A leucine at the end of a glycine-rich loop marked this site on the target, 1,4-alpha-glucan branching enzyme, and a starting nanobody gathered several side chains around it. Every structure and binding effect described here was computed, and none was measured.

Target sequence: MAEAKTTTNHDEIRQWVEARGGRPTVVEGTEGKDGEGLLRIDFAEPDDKLQPIDWDTFFKTFDDRDLAFLHQDKTAGGKPSRFFKFVRRDAETQRG

Starting nanobody: DVQLVESGGGLVHPGGSLRLSCAASGRTSSIEFMGWFRQAPGKDREFVAAIYWSSGSTYYADSVQGRFTISRDNDKNSVYLQMNSLKPEDTAVYYCAAFIDGDGDDYGVLYIYWGRGTQVTVSS

Predicted starting complex, target first:
């Protein structure tokens, strides 16, 4: 069964991403003065259209934009899934 | 896999307004965000505005903040750019862009699709 979960917990998100070889990025050319931009998790090889950022920058932007992280842990075939979406944050999904 | 059709460009006096539209068709279920870029003659393409498709969160370039508003209609797979207080330096070809996450074996790979562009001219 391929279930998806939504979280705003920074450690949970980081662990999920890093376990799958991912990294936090922004879309190149969208960076503002503070290095924020359009957030994206990148699982592809380097030197794509994505500029790597540190997790501190990623999570500051993530929180400021009221995003939540929808993710699937395993595919229907039982392998680790890379499926994620940035979705609307609501009070019921936040744990502080 | 995705086609983007822009409309709404034209000629307007400084201080005027225009509304751009972009309709997406084809494989649209994996859109992560859509947005607008622009390119003036002799200049590099530059970011204007974007919207996250699932959350509705918006983001703007400093040069248009407070004057431009991006919005979406998920039922029509469309994004809009309301441009107010237009200036001669806003003159450019405006391009719709869709940022699509891969599916199947290429989950996590980001693909970018571009429209053909629509001309906006701000002239007194």
């Amino acid at each position: 069964m391929a279930e998806a979960k939504t979280t705003t917990n920074h450690d949970e998100i980081r662990q999920w991403v890093e376990a799958r070889g991912g990294r936090p990025t922004v879309v190149e050319g969208t960076e503002g003065k503070d290095g924020e931009g359009l957030l994206r998790i990148d699982f592809a090889e380097p030197d794509d259209k994505l500029q790597p950022i540190d997790w501190d920058t990623f999570f500051k932007t993530f929180d400021d934009r009221d995003l939540a992280f929808l993710h699937q842990d395993k595919t229907a075939g039982g392998k680790p899934s890379r499926f994620f979406k940035f979705v609307r944050r609501d009070a019921e999904t936040q744990r502080g | 896999d995705v086609q983007l059709v822009e409309s709404g460009g034209g000629l307007v006096h400084p201080g005027g307004s225009l509304r751009l539209s972009c309709a997406a068709s084809g494989r649209t279920s994996s859109i992560e965000f859509m947005g607008w870029f622009r390119q003036a003659p002799g200049k590099d393409r530059e970011f204007v505005a974007a919207i996250y498709w699932s959350s509705g969160s918006t983001y703007y370039a400093d040069s248009v903040q407070g004057r431009f508003t991006i919005s979406r209609d998920n039922d029509k797979n469309s994004v809009y750019l309301q441009m107010n207080s237009l200036k001669p330096e806003d003159t450019a070809v405006y391009y719709c862009a869709a940022f699509i996450d891969g599916d199947g074996d290429d989950y996590g790979v980001l693909y970018i699709y571009w429209g053909r562009g629509t001309q906006v001219t701000v002239s007194s």

Numbering runs sequentially along each chain, with no antibody scheme. The nanobody's Phe33, Ala50, Tyr52 and Tyr59 surrounded that leucine, target Leu38, while its Glu32 and Asp101 formed salt bridges with target Arg40. All swaps were made in the nanobody, each time on the running best.

Against the target, serine 55 to threonine with tyrosine 59 to tryptophan made for a worse predicted binder. Thr55 kept the serine's contacts in CDR2. Tyr59 had hydrogen-bonded to the backbone of target Thr30, Gly32 and Glu36, whereas Trp59 held only the first bond. Neither swap could be blamed alone.

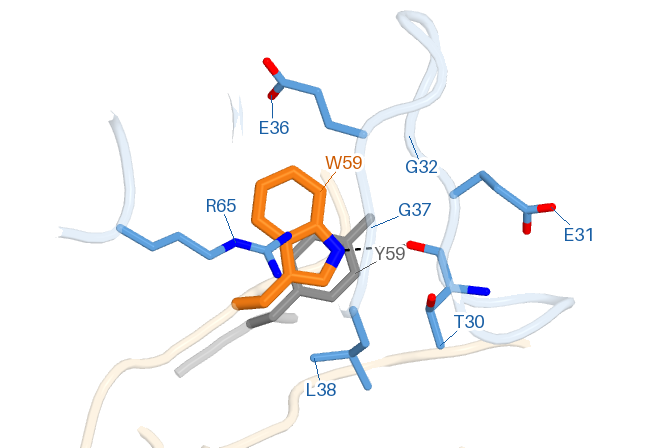
Tyrosine 59 to tryptophan near target Thr30, Gly32 and Glu36, with the old side chain gray, the new one orange and the target blue. Dashes in these pictures mark polar contacts in a single prediction; the discussion ignores those that don't recur across predictions.

It seemed that phenylalanine 33 to tryptophan, in CDR1, was unfavorable to predicted binding. The larger ring met the same target residues, Val27 and Leu38, while neighboring Glu32 lost its packing against target Arg40. The bulk apparently bought nothing.

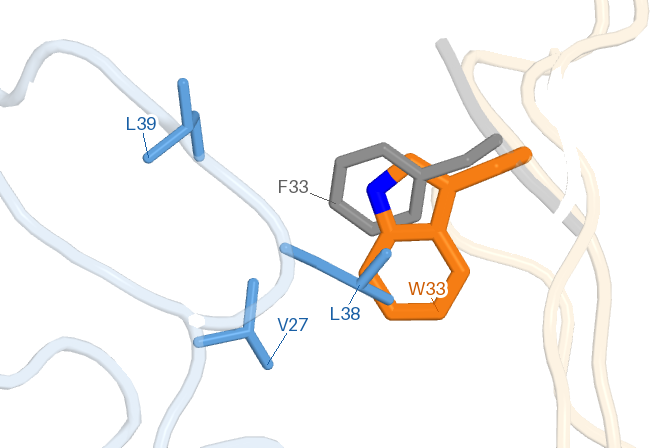
Phenylalanine 33 to tryptophan beside target Val27, Leu38 and Leu39.

Here phenylalanine 33 to glutamine with tyrosine 107 to tryptophan raised predicted binding greatly, and the mutant became the running best. Gln33 gave up target Val27 but hydrogen-bonded to the target's Leu39 backbone. In CDR3, Tyr107 had rested only on target Arg82; Trp107 stretched from there to Lys85 and bonded to the Phe84 backbone, as an indole NH can. Glu32 left target Arg40 for Lys85, which CDR1 also engaged through its backbone. The two swaps shared the credit.

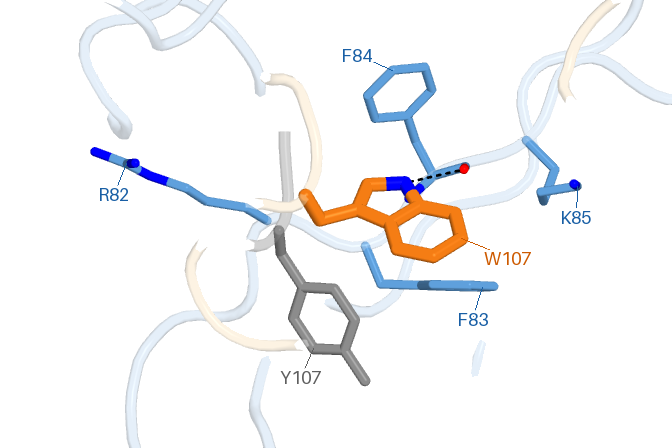
Tyrosine 107 to tryptophan along target Arg82 to Lys85.

Glutamine 33 to phenylalanine with tryptophan 107 to proline made for a far worse binder in the model. Pro107, small and without a hydrogen-bond donor, only grazed target Arg82. Phe33 could not keep the bond to target Leu39, and CDR1 let go of target Lys85.

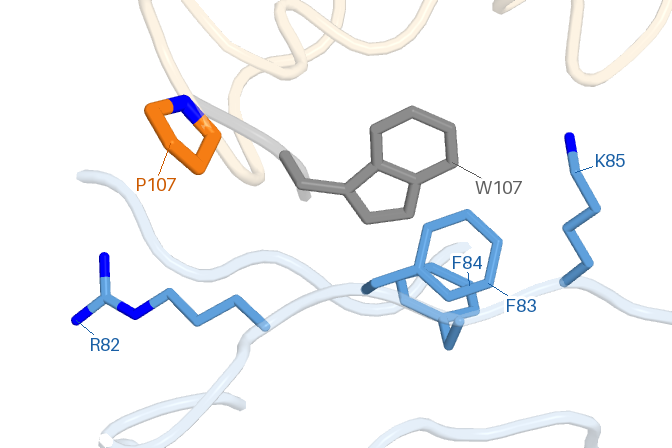
Tryptophan 107 to proline by target Arg82, Phe83 and Phe84.

Isoleucine 31 to leucine with tyrosine 52 to leucine appeared highly unfavorable to predicted binding, leaving no reliable pose. Ile31 had bonded to target Lys85 through its backbone. Tyr52, in CDR2, had lain against target Leu38, Arg65, Leu67 and Phe86 and hydrogen-bonded to Leu39 and Arg65, so its replacement was the likelier cause.

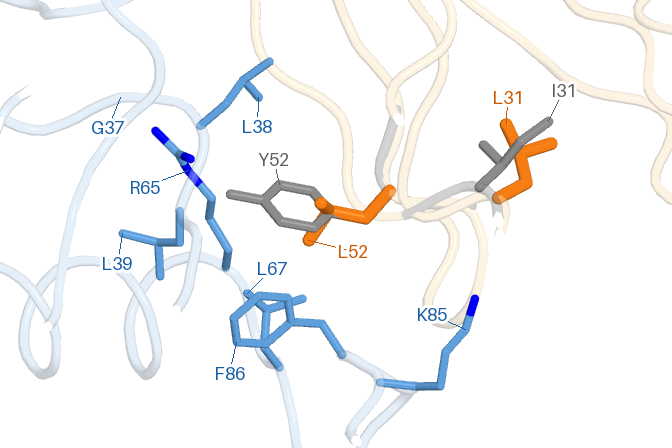
Tyrosine 52 to leucine and isoleucine 31 to leucine, overlaid on the earlier pose near target Leu38, Lys85 and Phe86.

Serine 55 to aspartate with tyrosine 59 to asparagine sharply lowered predicted binding, and the model could not place the mutant with confidence. Asparagine probably could not cover the target's Thr30 to Leu38 loop as the ring had, though the new charge near target Val87 and Arg88 may also have mattered.

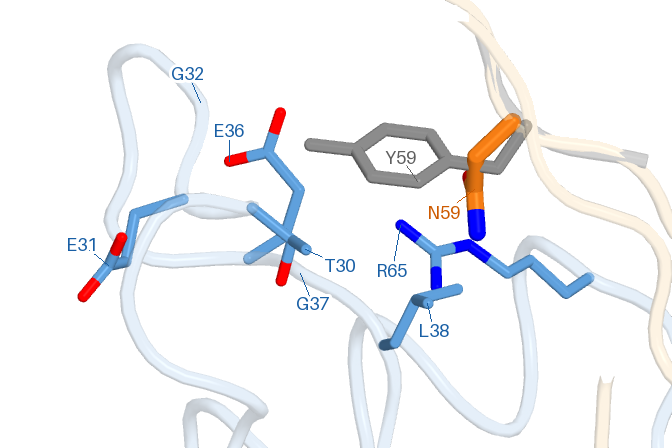
Tyrosine 59 to asparagine, overlaid on the earlier pose near target Thr30, Glu36 and Leu38.

Against the target, glutamate 32 to aspartate with tryptophan 107 to tyrosine made for a much poorer predicted binder. The shorter acid paired with target Arg40 instead of Lys85. Tyr107 reached target Arg82 and Phe83 but lost Phe84 and Lys85, suggesting that a smaller aromatic could not do the indole's job.

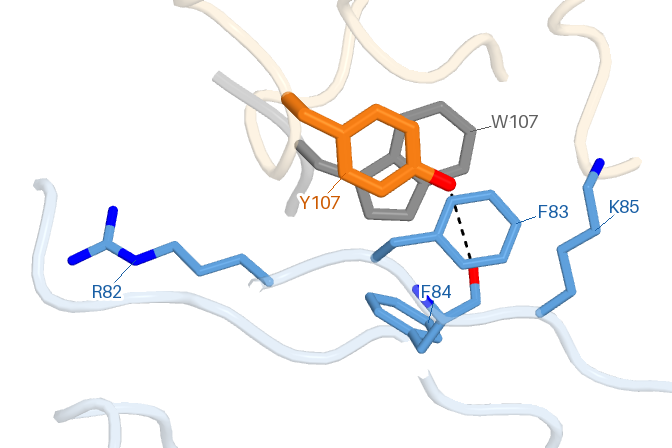
Tryptophan 107 to tyrosine along target Arg82 to Lys85.

Aspartate 101 to glutamate, in CDR3, seemed very unfavorable to computed binding, and no trustworthy pose emerged. Asp101 had formed a salt bridge with target Arg40. With the charge unchanged, the extra length may have fitted poorly in this particular design.

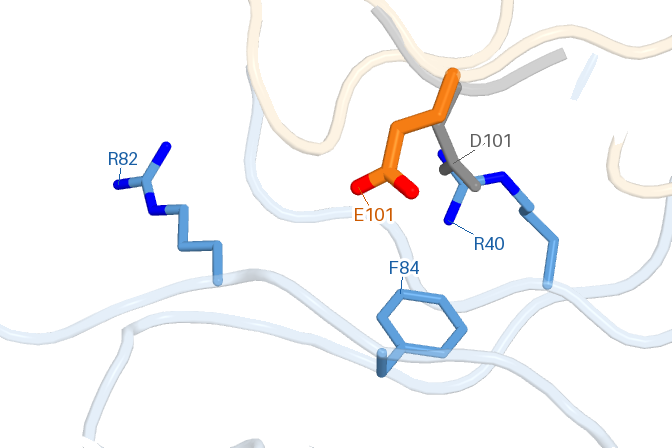
Aspartate 101 to glutamate near target Arg40, Arg82 and Phe84.

Here tyrosine 59 to alanine with glycine 108 to arginine lowered predicted binding steeply. Ala59 lost the ring's hydrogen bonds and merely brushed target Leu38 and Arg65. Arg108 lost the glycine's backbone pairing with target Phe43, and adjacent Trp107 lost its bond to target Phe84, perhaps because CDR3 needed glycine's flexibility.

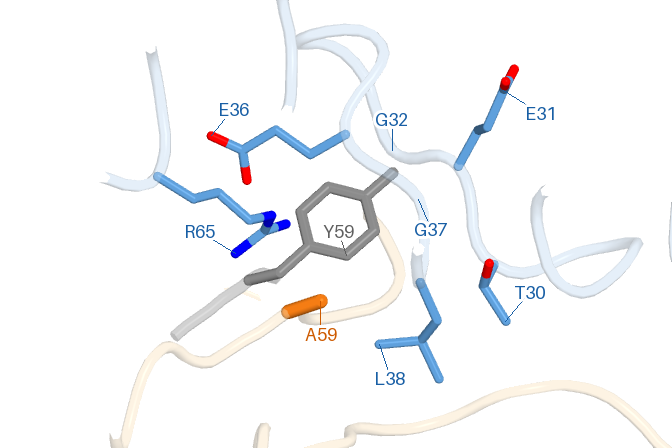
Tyrosine 59 to alanine by target Thr30, Leu38 and Arg65.

Glutamate 32 to phenylalanine with tyrosine 52 to arginine gave a far worse predicted binder, with no dependable pose. One swap removed the salt bridge to target Lys85. The other put a positive charge where a ring had sat among target leucines and Arg65, presumably an awkward fit.

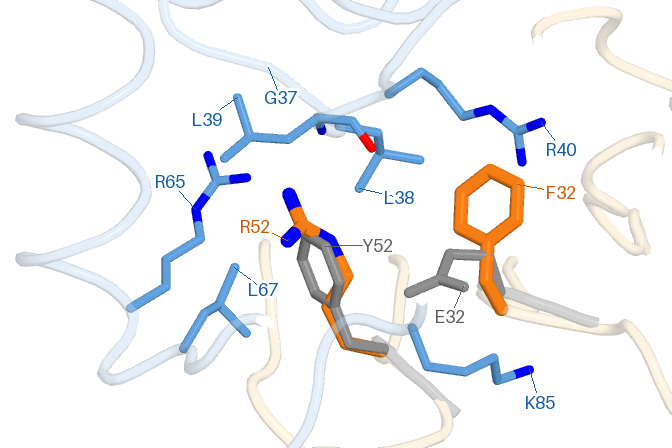
Tyrosine 52 to arginine and glutamate 32 to phenylalanine, overlaid on the earlier pose near target Leu38, Arg65 and Lys85.

Glutamine 33 to phenylalanine with tyrosine 52 to aspartate looked strongly unfavorable to modelled binding, and its placement was uncertain. Both side chains that had bonded to the target's Leu39 backbone were gone, and a carboxylate was probably ill suited to the greasy surface of target Leu38, Leu67 and Phe86.

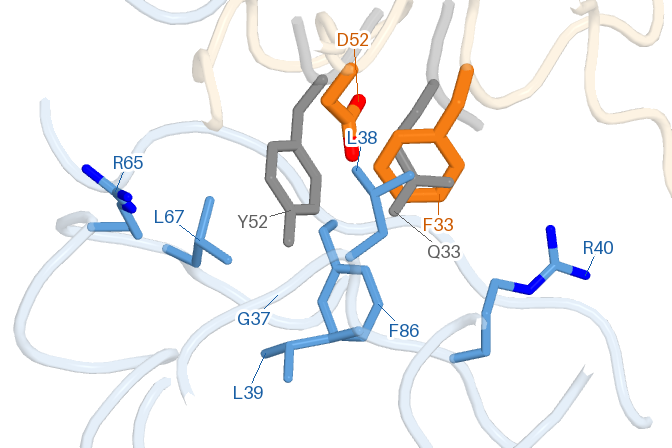
Tyrosine 52 to aspartate and glutamine 33 to phenylalanine around target Leu38, Leu39 and Phe86.

Phenylalanine 99 to tryptophan with aspartate 101 to serine, both in CDR3, lowered predicted binding. The nanobody adopted a different pose, with Trp99 against target Ala19 to Gly21 instead of Val27 and Leu38. Ser101 found no lasting partner to replace target Arg40.

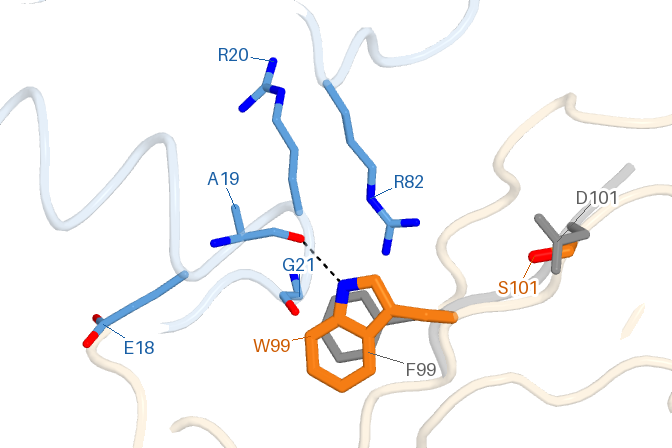
Phenylalanine 99 to tryptophan and aspartate 101 to serine near target Ala19 to Gly21, with the old binder overlaid on the new pose.

Against the target, isoleucine 100 to tyrosine with leucine 110 to aspartate made for a far weaker predicted binder, without a credible pose. Ile100 had only skimmed target Arg40, but Leu110 had leaned on both Arg40 and Leu50. Losing that nonpolar CDR3 contact was a plausible cause, as was the added ring.

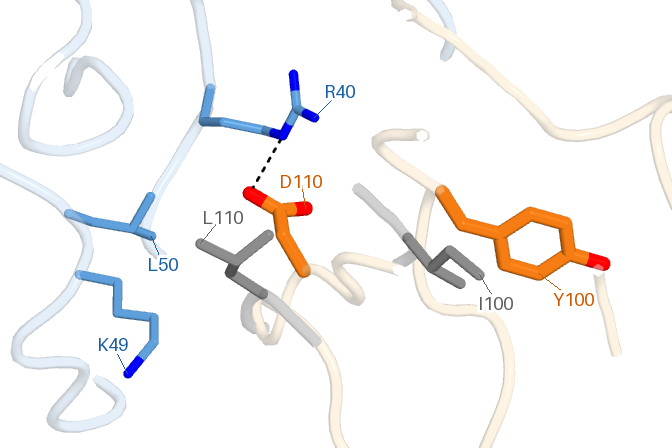
Leucine 110 to aspartate and isoleucine 100 to tyrosine near target Arg40, Lys49 and Leu50.

It seemed that tyrosine 52 to asparagine was deeply unfavorable to predicted binding, with no convincing pose. This swap isolated the position. A short amide presumably could not both fill the space by target Leu38 and Phe86 and reach the Leu39 backbone.

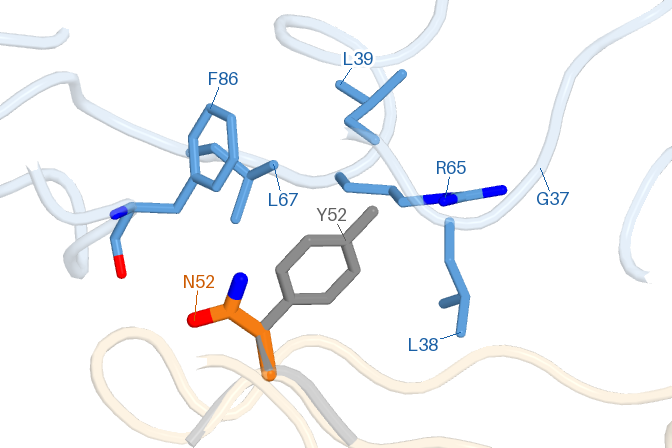
Tyrosine 52 to asparagine, overlaid on the earlier pose near target Leu38, Leu39 and Phe86.

Here tyrosine 59 to tryptophan raised predicted binding and was carried forward. Trp59 kept the bond to target Thr30 but lost the one to Gly32. Target Arg65 parted from Tyr52 and gained contacts with the nanobody's Ser57 and Thr58, which may have compensated. The first mutant's loss with Trp59 could therefore have reflected Thr55 or the earlier background.

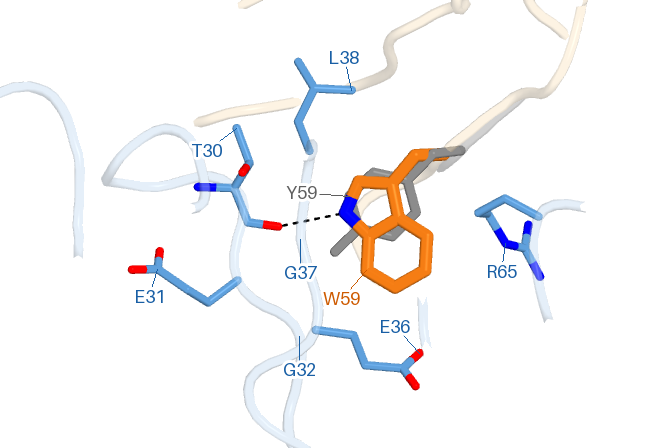
Tyrosine 59 to tryptophan near target Thr30, Glu36, Gly37 and Arg65.

Serine 29 to phenylalanine with glutamate 32 to serine made for an essentially unchanged predicted binder, so the running best stood. Position 29 stayed marginal to target Lys85. Ser32 surrendered the salt bridge to that lysine, but it and Gln33 hydrogen-bonded to target Arg40, apparently an even trade.

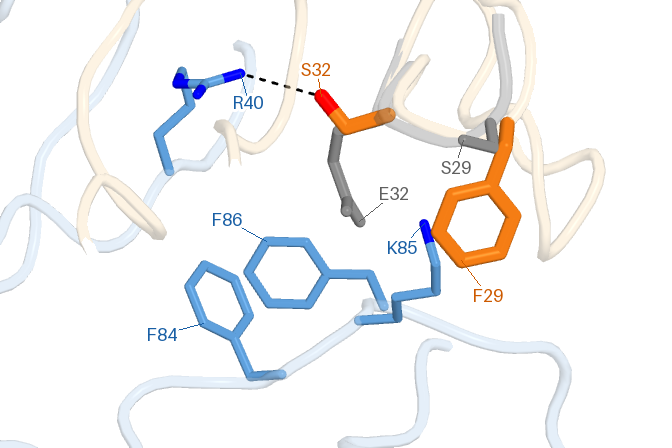
Glutamate 32 to serine and serine 29 to phenylalanine near target Arg40 and Lys85.

Glutamate 32 to serine with aspartate 101 to glutamate seemed inconsequential for predicted binding and was not kept. Ser32 again turned to target Arg40, and Glu101 preserved the salt bridge there. Ser32 or Trp59 may have accommodated the longer acid this time, though the contacts did not show how.

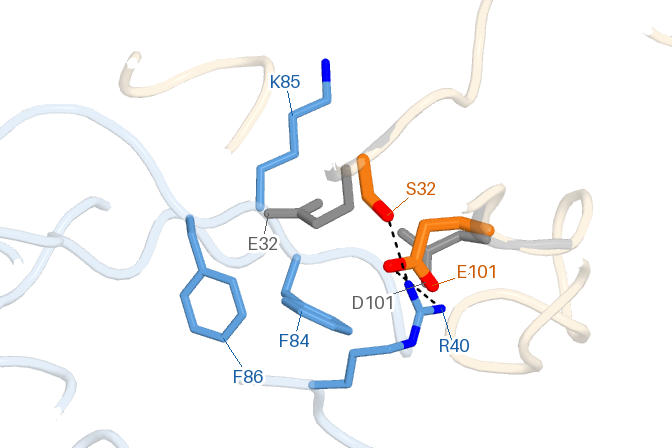
Glutamate 32 to serine and aspartate 101 to glutamate near target Arg40 and Lys85.

Isoleucine 100 to aspartate with tryptophan 107 to tyrosine lowered predicted binding severely. Asp100 gained a backbone bond to target Arg40, but Tyr107 again fell short of target Phe84 and Lys85, and CDR3 lost its hold on target Phe43 and Ala44.

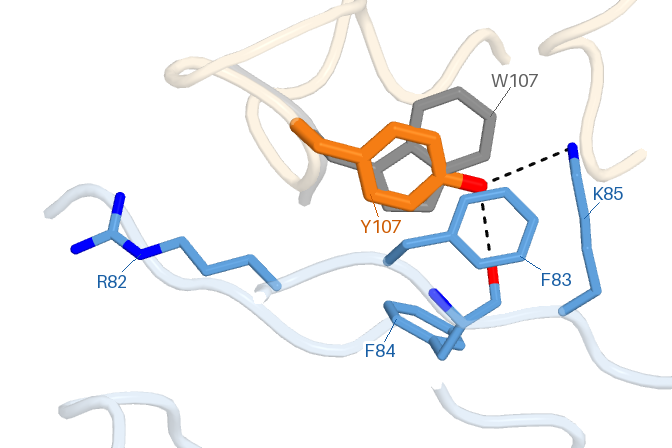
Tryptophan 107 to tyrosine beside target Arg82, Phe83, Phe84 and Lys85.

Against the target, serine 30 to arginine with serine 54 to aspartate made for a better predicted binder and became the running best. Ser30 had hardly met target Lys85, and Arg30 made no stable contact. Asp54 kept the serine's contact with target Val87 and added a salt bridge to Lys85, the likelier source of the gain, although it was never tested alone.

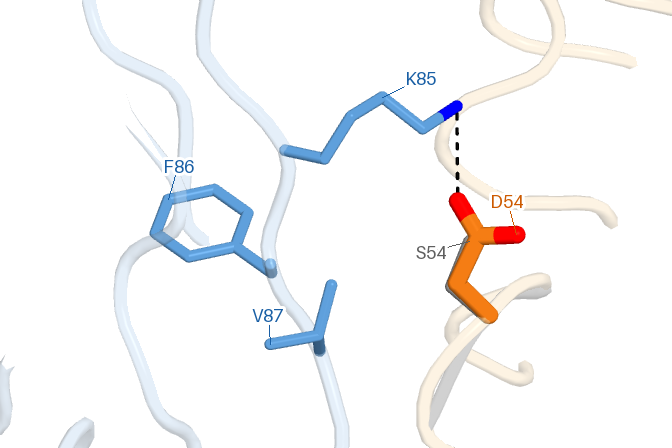
Serine 54 to aspartate near target Lys85, Phe86 and Val87.

That mutant was the best overall, carrying Arg30, Gln33, Asp54, Trp59 and Trp107. Its interface was confidently modelled, and it was predicted to bind far better than the start.

Final nanobody: DVQLVESGGGLVHPGGSLRLSCAASGRTSRIEQMGWFRQAPGKDREFVAAIYWDSGSTWYADSVQGRFTISRDNDKNSVYLQMNSLKPEDTAVYYCAAFIDGDGDDWGVLYIYWGRGTQVTVSS

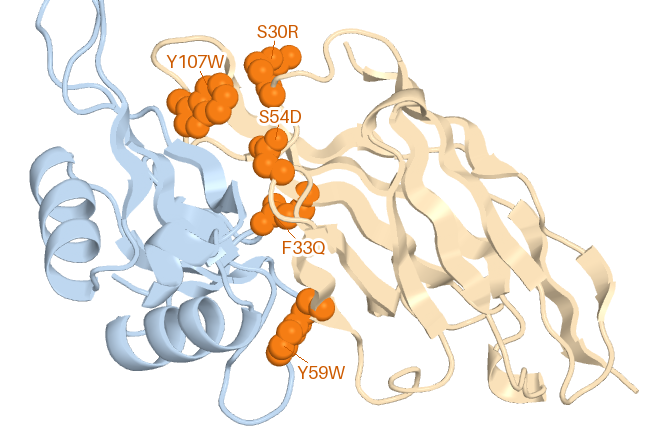
The final complex, with the target pale blue, the nanobody pale orange and side chains that differ from the start as orange spheres.

The predictions favored large aromatics that combined broad contact with a hydrogen bond to the target's backbone: Tyr52 by target Leu38 and Leu39, Trp107 along target Arg82 to Lys85, and tryptophan or tyrosine at binder position 59 on the glycine-rich loop. Gln33, adopted together with Trp107, supplied another bond to target Leu39. The target's basic residues suited acidic partners, Asp101 for Arg40 and Glu32 with Asp54 for Lys85, although serine was tolerated at binder position 32. Mutants that kept the nanobody's Phe99, Gly108 and Leu110 fared best, but those positions were only changed in pairs. The computed results argued against replacing the nanobody's Tyr52, shrinking its side chains at 59 or 107, enlarging those at 33 or 99, or assuming that a conservative swap would behave alike in every background.